Student: The target is a DUF1203 domain-containing protein from Pseudomonadota: MPNSFQVVGIDYEPFQHLFSLTDEQLQERAVKRCYATESPGYPCRVSLEDASLGEELILLPFQHQPADSPYRATGPIFVRRGSQQSRSPVGELPSYVTSRLMSVRAYDAAHMMVAASVCEGKVTAAEIEGYFARDDVAYIHLHNAKQGCFSALVVRA

The starting minibinder is: RISYELFLAAYNYMKQGLKFLAFLKKKDPKAYKEFKEELKEEVKFFAAFLNGEKTEEELIKFFVQ

Computed backbone of the complex, before any changes:
Amino acid sequence: MPNSFQVVGIDYEPFQHLFSLTDEQLQERAVKRCYATESPGYPCRVSLEDASLGEELILLPFQHQPADSPYRATGPIFVRRGSQQSRSPVGELPSYVTSRLMSVRAYDAAHMMVAASVCEGKVTAAEIEGYFARDDVAYIHLHNAKQGCFSALVVRA
Amino acid sequence: RISYELFLAAYNYMKQGLKFLAFLKKKDPKAYKEFKEELKEEVKFFAAFLNGEKTEEELIKFFVQ
Repeated sequence: MPNSFQVVGIDYEPFQHLFSLTDEQLQERAVKRCYATESPGYPCRVSLEDASLGEELILLPFQHQPADSPYRATGPIFVRRGSQQSRSPVGELPSYVTSRLMSVRAYDAAHMMVAASVCEGKVTAAEIEGYFARDDVAYIHLHNAKQGCFSALVVRA
Repeated sequence: RISYELFLAAYNYMKQGLKFLAFLKKKDPKAYKEFKEELKEEVKFFAAFLNGEKTEEELIKFFVQ
């Protein structure tokens, strides 16, 4: 329980209005409406769950690391229509994480990467706890190790 | 059709992967070797897309999992 953490999805509110736009209006904003043709295969970064078959999503560039640092980055994400922001219980991992190989990226308060590892999803909690034992770690980002895509934010709890 | 911004965003995952790979070389040589092979596959996928061998949808689905 020292160095406990929560895995959190991104906030839904900034995306809510996009679902009421036409496809033409979405394209003007670099957003694409999609419908899941398989499940799994369309992971939502808000809920940290894959969409169900036929479910509506948007695909858009998202600045998952906005800091003014060498690690500033944008990458494509899916957001399910009407999804609720995931807040995993303290010290628990969502099944999205436990089922994948994780790229664990630890950042300091100046937004510099100070630790990094690749680990099996089932041991990611121990890795996170180990990094949060360091005074210089401010927060952690999880990426899917195989494709590099942003998955979730991890905060101290 | 996928916007230019979405293509740049997909490319940026690969670009960030190079920064992560450089960090791993110092910290975890085993993971470095495994991640390097995945990054090579990403480069090949982008090349196939540029050569018309992969669709825009295939590119995005490859990078967003």

Tutor: All the structures and binding outcomes here are computer predictions, not measurements.

Student: The first trial is L6M, in the binder's first helix, where leucine rests against target L59, L60 and P61. Is this variant predicted to bind worse than the starting design?

Tutor: Yes, worse, so leucine stays. Methionine touches the same residues, while binder Q16 trades its hydrogen bond to the target's Y71 backbone for one to target H64. A flexible, unbranched chain may fit this hydrophobic patch less snugly.

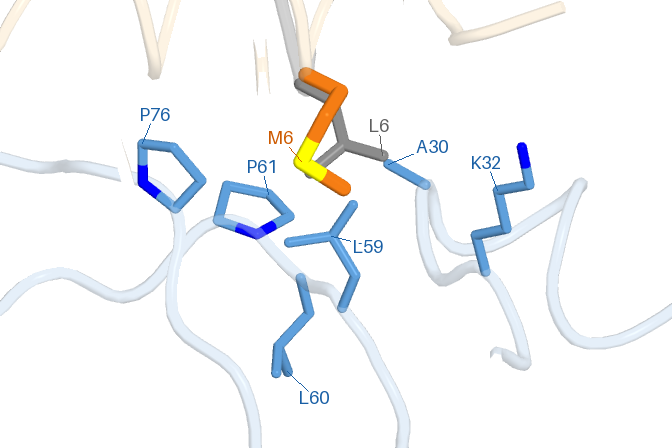
L6M is shown near target L59, L60 and P61, with the old side chain gray, the new one orange and target residues blue. Throughout, dashed lines are the polar contacts of just the one model drawn; the text goes by what most predictions agree on, which may be fewer bonds.

Student: Next is A10L/E42W. Binder A10 grazes target P76, and E42, in the second helix, lies against target Q147. Does the pair improve predicted binding?

Tutor: No, it stays about the same, and neither substitution is kept. Leucine settles against target P76, while tryptophan covers target K146, Q147 and G148 and hydrogen-bonds to the K146 backbone. The extra contact brings no evident benefit.

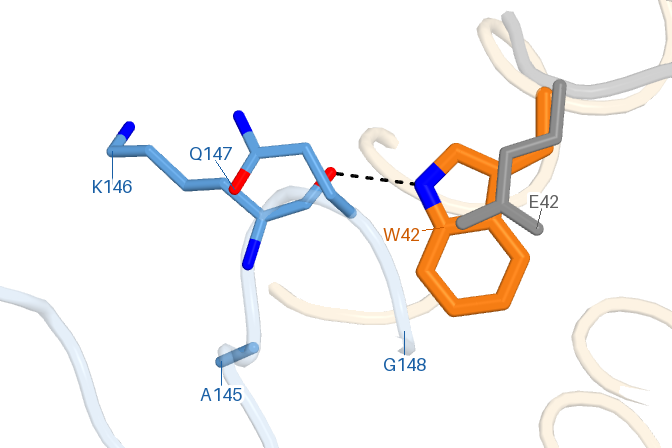
E42W is shown beside target K146, Q147 and G148.

Student: Characterise the predicted outcome of Q16T/E57A. Binder Q16 hydrogen-bonds to the target's Y71 backbone and touches its A73, while E57, in the third helix, only brushes target Y42.

Tutor: Essentially unchanged binding, so the starting design stands. Threonine just reaches target A73 and R105, and alanine makes no lasting contact. This suggests that the bond to Y71 is dispensable.

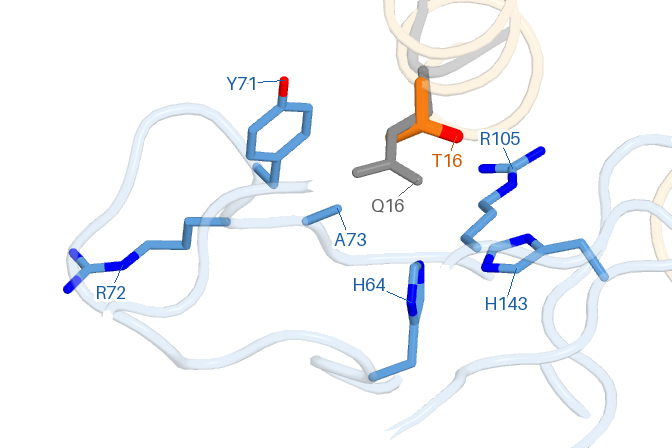
Q16T is shown with target Y71, A73 and R105.

Student: S3D changes a serine in the binder's opening loop that sits against target A30. Is the variant expected to retain less affinity than the best design so far?

Tutor: Yes, it retains less in the model and is dropped. Aspartate hardly reaches A30. A charged group is costly to shield from water, which may make it a poor neighbour for that nonpolar side chain.

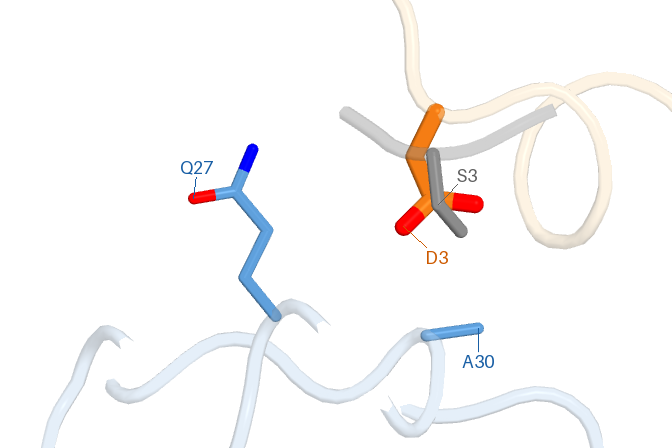
S3D is shown near target Q27 and A30.

Student: Q16F/Q65V replaces the glutamine by target Y71 and A73, plus the binder's terminal residue, which touches target Q147 and hydrogen-bonds through its backbone to target Y96 and R100. Would the modelled binder hold on more firmly?

Tutor: No, less firmly, so both glutamines stay. Phenylalanine lies against target R105 and M113, valine meets target N144 and Q147, and binder F23 loses target V114. The lost hydrogen bonds may matter, but neither substitution can be blamed alone.

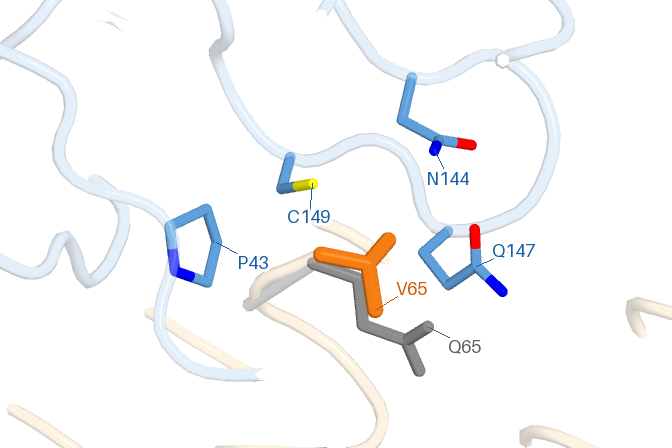
Q65V is shown with target N144 and Q147.

Student: How is predicted binding affected by Q16K/A31W? Binder Q16 contacts target Y71 and A73, and A31, in the second helix, skims target V118.

Tutor: Negatively, by a large margin, and the pair is discarded. The model cannot place the binder reliably, so there are no new contacts to interpret. Lysine might be repelled by target R105, or tryptophan might be too bulky.

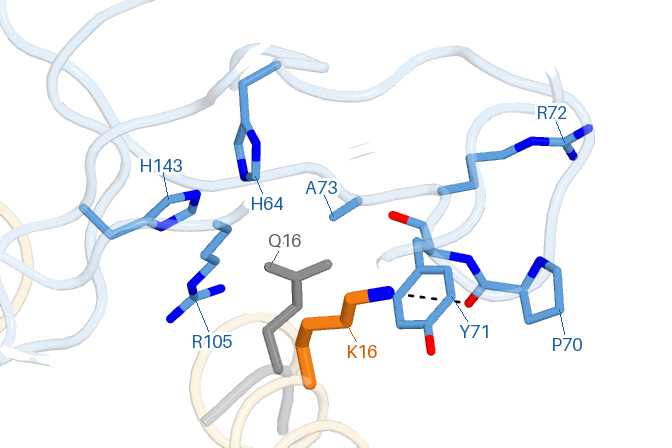
Q16K is shown with target Y71, A73 and R105.

Student: F35Y adds a hydroxyl to a ring in the binder's second helix that rests on target A145. Is it predicted to bind worse than the best design so far?

Tutor: No, better, and F35Y is carried forward. Tyrosine still rests on A145, and binder Q16 loses its bond to target Y71, so the contacts don't explain the gain. Perhaps the hydroxyl suits a partly exposed site.

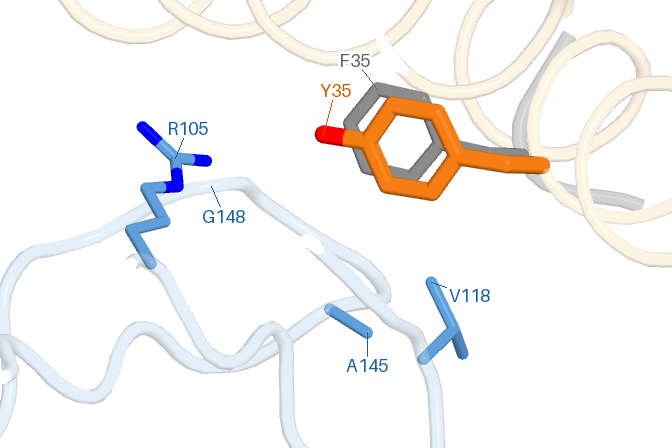
F35Y is shown near target V118 and A145.

Student: Binder F20, in the first helix, spreads across target S103, R105, A116, S117 and V118. Does F20L make predicted binding better?

Tutor: No, it stays about the same, and phenylalanine remains. Leucine touches only target M113, and binder L24 loses target S117. The contacts leave it unclear why giving up so much of these strands costs so little.

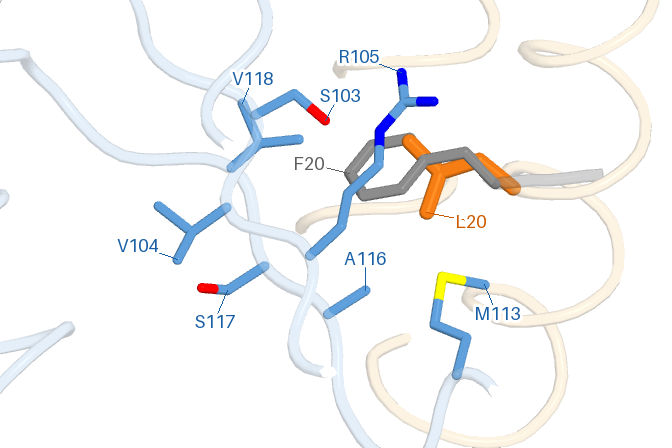
F20L is shown with target S103, R105, M113, A116 and V118.

Student: Characterise the computed outcome of L6Q/E57D. The leucine sits on target L59, L60 and P61, and the glutamate grazes target Y42.

Tutor: Greatly impaired binding, with no trustworthy placement of the binder, so neither is kept. I suspect the polar glutamine, which would face a hydrophobic patch, though this trial cannot separate the two substitutions.

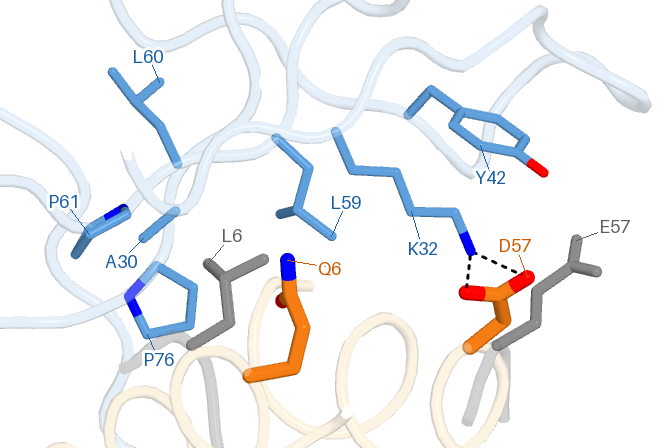
L6Q/E57D is shown with target K32, Y42, L59, L60 and P61.

Student: N12D/Q16S alters the binder's first helix, where N12 touches target T74 and Q16 now touches just target A73. Does it retain less predicted affinity than the best design so far?

Tutor: No, it holds more, and both substitutions are adopted. Aspartate hydrogen-bonds to the target's T74 backbone, and serine to its R105. Short polar side chains can form such bonds with little loss of flexibility, which may help, but either change could be responsible.

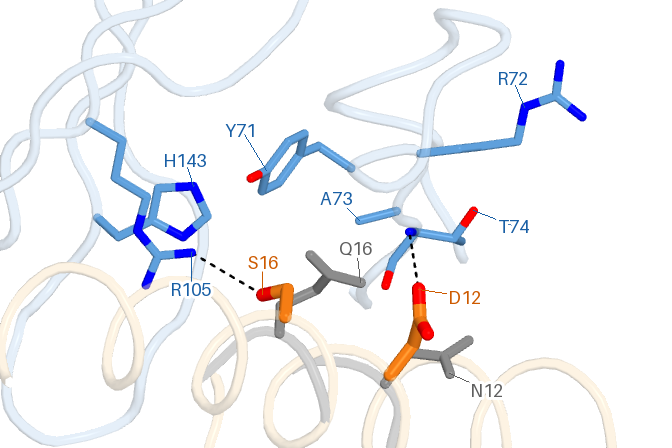
N12D/Q16S is shown with target A73, T74 and R105.

Student: Binder E38, in the second helix, lies against target K146. With E38L, would the binder be expected to hold on more firmly?

Tutor: Yes, more firmly, and E38L is kept. Leucine contacts both A145 and K146 on the target, while binder F20 exchanges target S117 for M113 and binder V64 picks up target I77. Leucine probably suits the alanine's methyl group and the lysine's hydrocarbon stem. A nearby lysine need not call for an acidic partner.

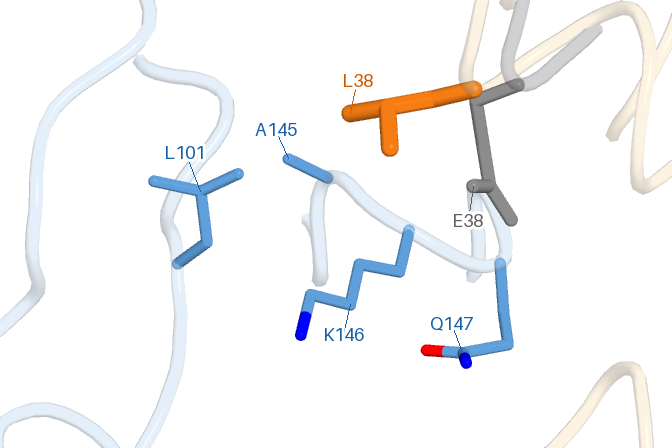
E38L is shown beside target A145 and K146.

Student: Binder Y13, in the first helix, nestles among target G75, P76, G148, C149 and F150, hydrogen-bonding to the P76 and F150 backbones. How does Y13Q affect modelled binding?

Tutor: It doesn't, really, and tyrosine stays. Glutamine keeps target G148 and C149, bonds to the target's Q147 backbone, and forms a backbone-to-backbone hydrogen bond with target T74. Binder A10 and K19 lose target P76 and P70, respectively. The new bonds may offset the lost ring.

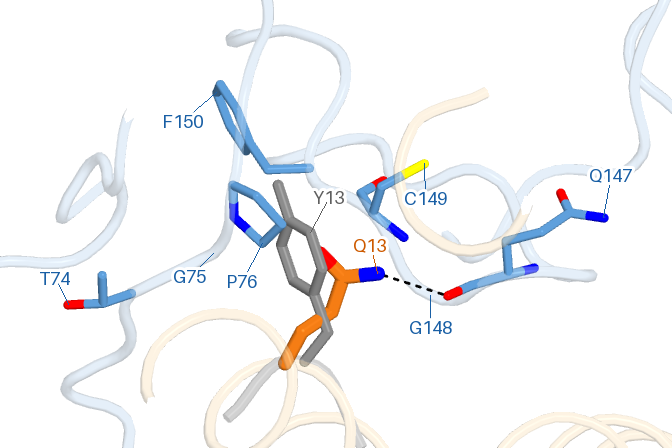
Y13Q is shown among target T74, P76, Q147, G148, C149 and F150.

Student: A10I enlarges a first-helix residue that now rests on target P76. Is the variant predicted to bind worse than the best design so far?

Tutor: No, they're comparable, and alanine remains. Isoleucine touches the same proline, while binder K61 gains contact with target E38 and binder F62 loses target Q147. There seems to be room for bulk here, but little reward.

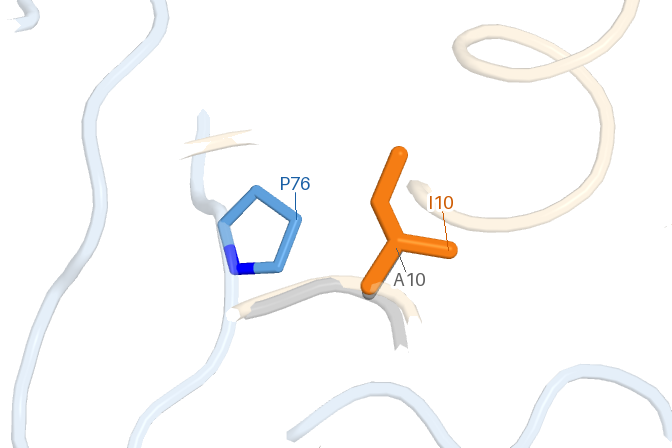
A10I is shown next to target P76.

Student: Binder L38 lies against target A145 and K146. Does L38K improve predicted binding?

Tutor: No, it binds worse in the model, so leucine stays. Lysine keeps both neighbours, but binder K19 loses target P70, binder E42 loses target Q147, and binder F20 shifts from target M113 to S117. A positive charge beside target K146 is plausibly unfavorable, and leucine's lead over both charged residues suggests a nonpolar preference.

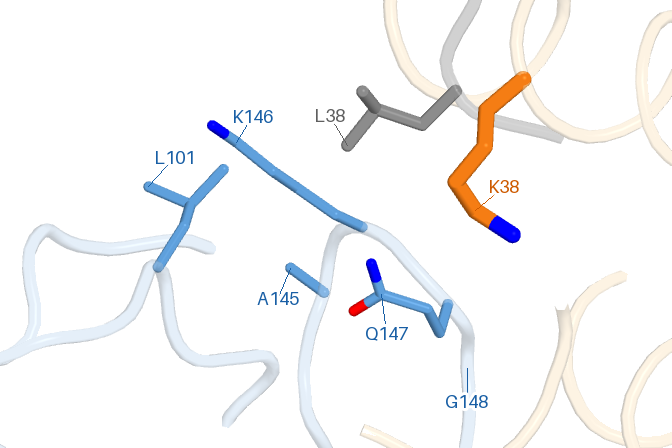
L38K is shown with target A145, K146 and Q147.

Student: Characterise the predicted outcome of E57D alone. Binder E57 currently has no stable contact with the target.

Tutor: Binding is about unchanged, so it isn't adopted. Aspartate forms a salt bridge with target K32, perhaps too exposed to water to add much. This also points to L6Q as the trouble in L6Q/E57D, although the surrounding design differs.

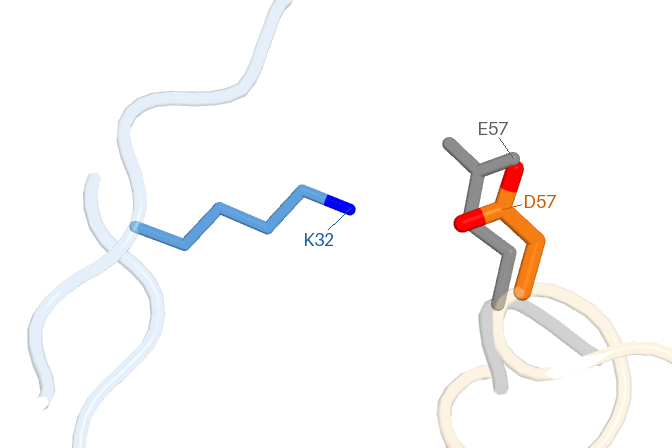
E57D is shown with target K32.

Student: In I2L/E34F, the binder's loop residue I2 has no regular partner, and second-helix E34 brushes target L101 and V118. Does the variant retain less computed affinity?

Tutor: No, about the same, and neither substitution is kept. Leucine finds no steady partner either, while phenylalanine lies against target L101 and V118. That looks like a sensible hydrophobic match, so the contacts don't explain the lack of gain.

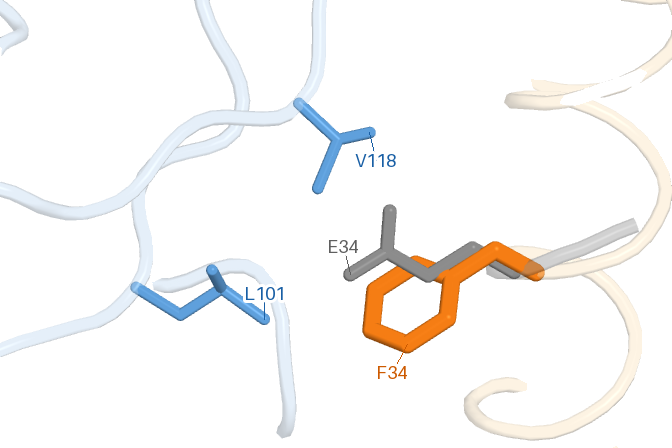
E34F is shown beside target L101 and V118.

Student: L6I/E42Q changes the leucine on target L59, L60 and P61 and the glutamate against target Q147. Would the modelled binder hold on more firmly?

Tutor: Yes, more firmly, and both are kept. Isoleucine covers the same patch. Glutamine touches target K146 and Q147 and hydrogen-bonds to the target's backbone at A145 and K146. Its amide can donate hydrogen bonds to backbone carbonyls, as glutamate cannot. That may contribute, as may isoleucine's shape, but neither is tested alone.

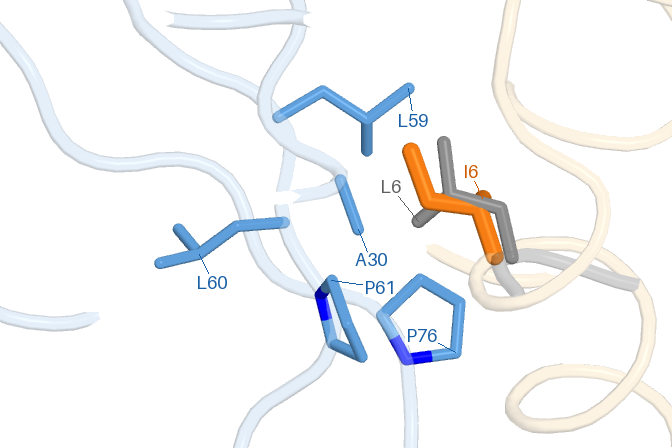
L6I is shown with target L59, L60 and P61.

Student: Which design is best overall?

Tutor: The one carrying L6I/N12D/Q16S/F35Y/E38L/E42Q. Its interface is modelled with confidence, and it is predicted to bind far better than the start: RISYEIFLAAYDYMKSGLKFLAFLKKKDPKAYKEYKELLKEQVKFFAAFLNGEKTEEELIKFFVQ

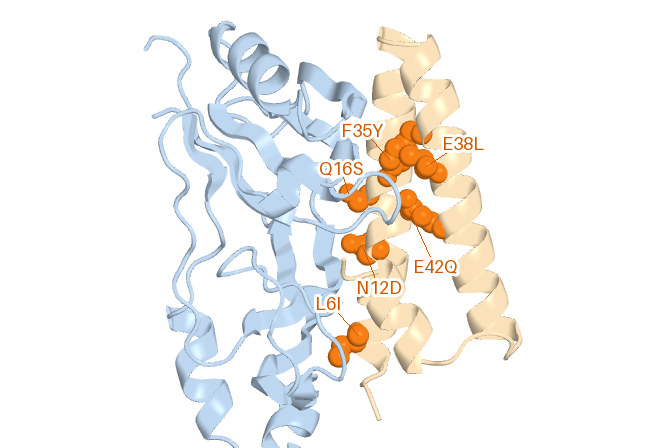
The final complex shows the target in pale blue and the binder in pale orange, with side chains that differ from the start as orange spheres.

Student: What does this target want from a binder?

Tutor: The predictions favor a branched hydrophobic residue at binder position 6, against target L59, L60 and P61. Along the target's loop from A145 to Q147, they favor tyrosine at 35 and leucine at 38. They also favor hydrogen bonding from aspartate at 12, serine at 16 and glutamine at 42, though that evidence comes from paired substitutions.

Binder Y13 and F20 make broad contacts, yet tolerate glutamine and leucine, respectively. Binder F23, I60 and V64 add hydrophobic contact with the target's strands, and K61 forms a salt bridge with target E38, but these positions go untested. Added bulk at 10 or 34, or a salt bridge from 57, brings no clear gain.

The predictions argue against aspartate at 3, lysine or glutamate at 38, and methionine or probably glutamine at 6. They also disfavor the pairs Q16F/Q65V and, especially, Q16K/A31W.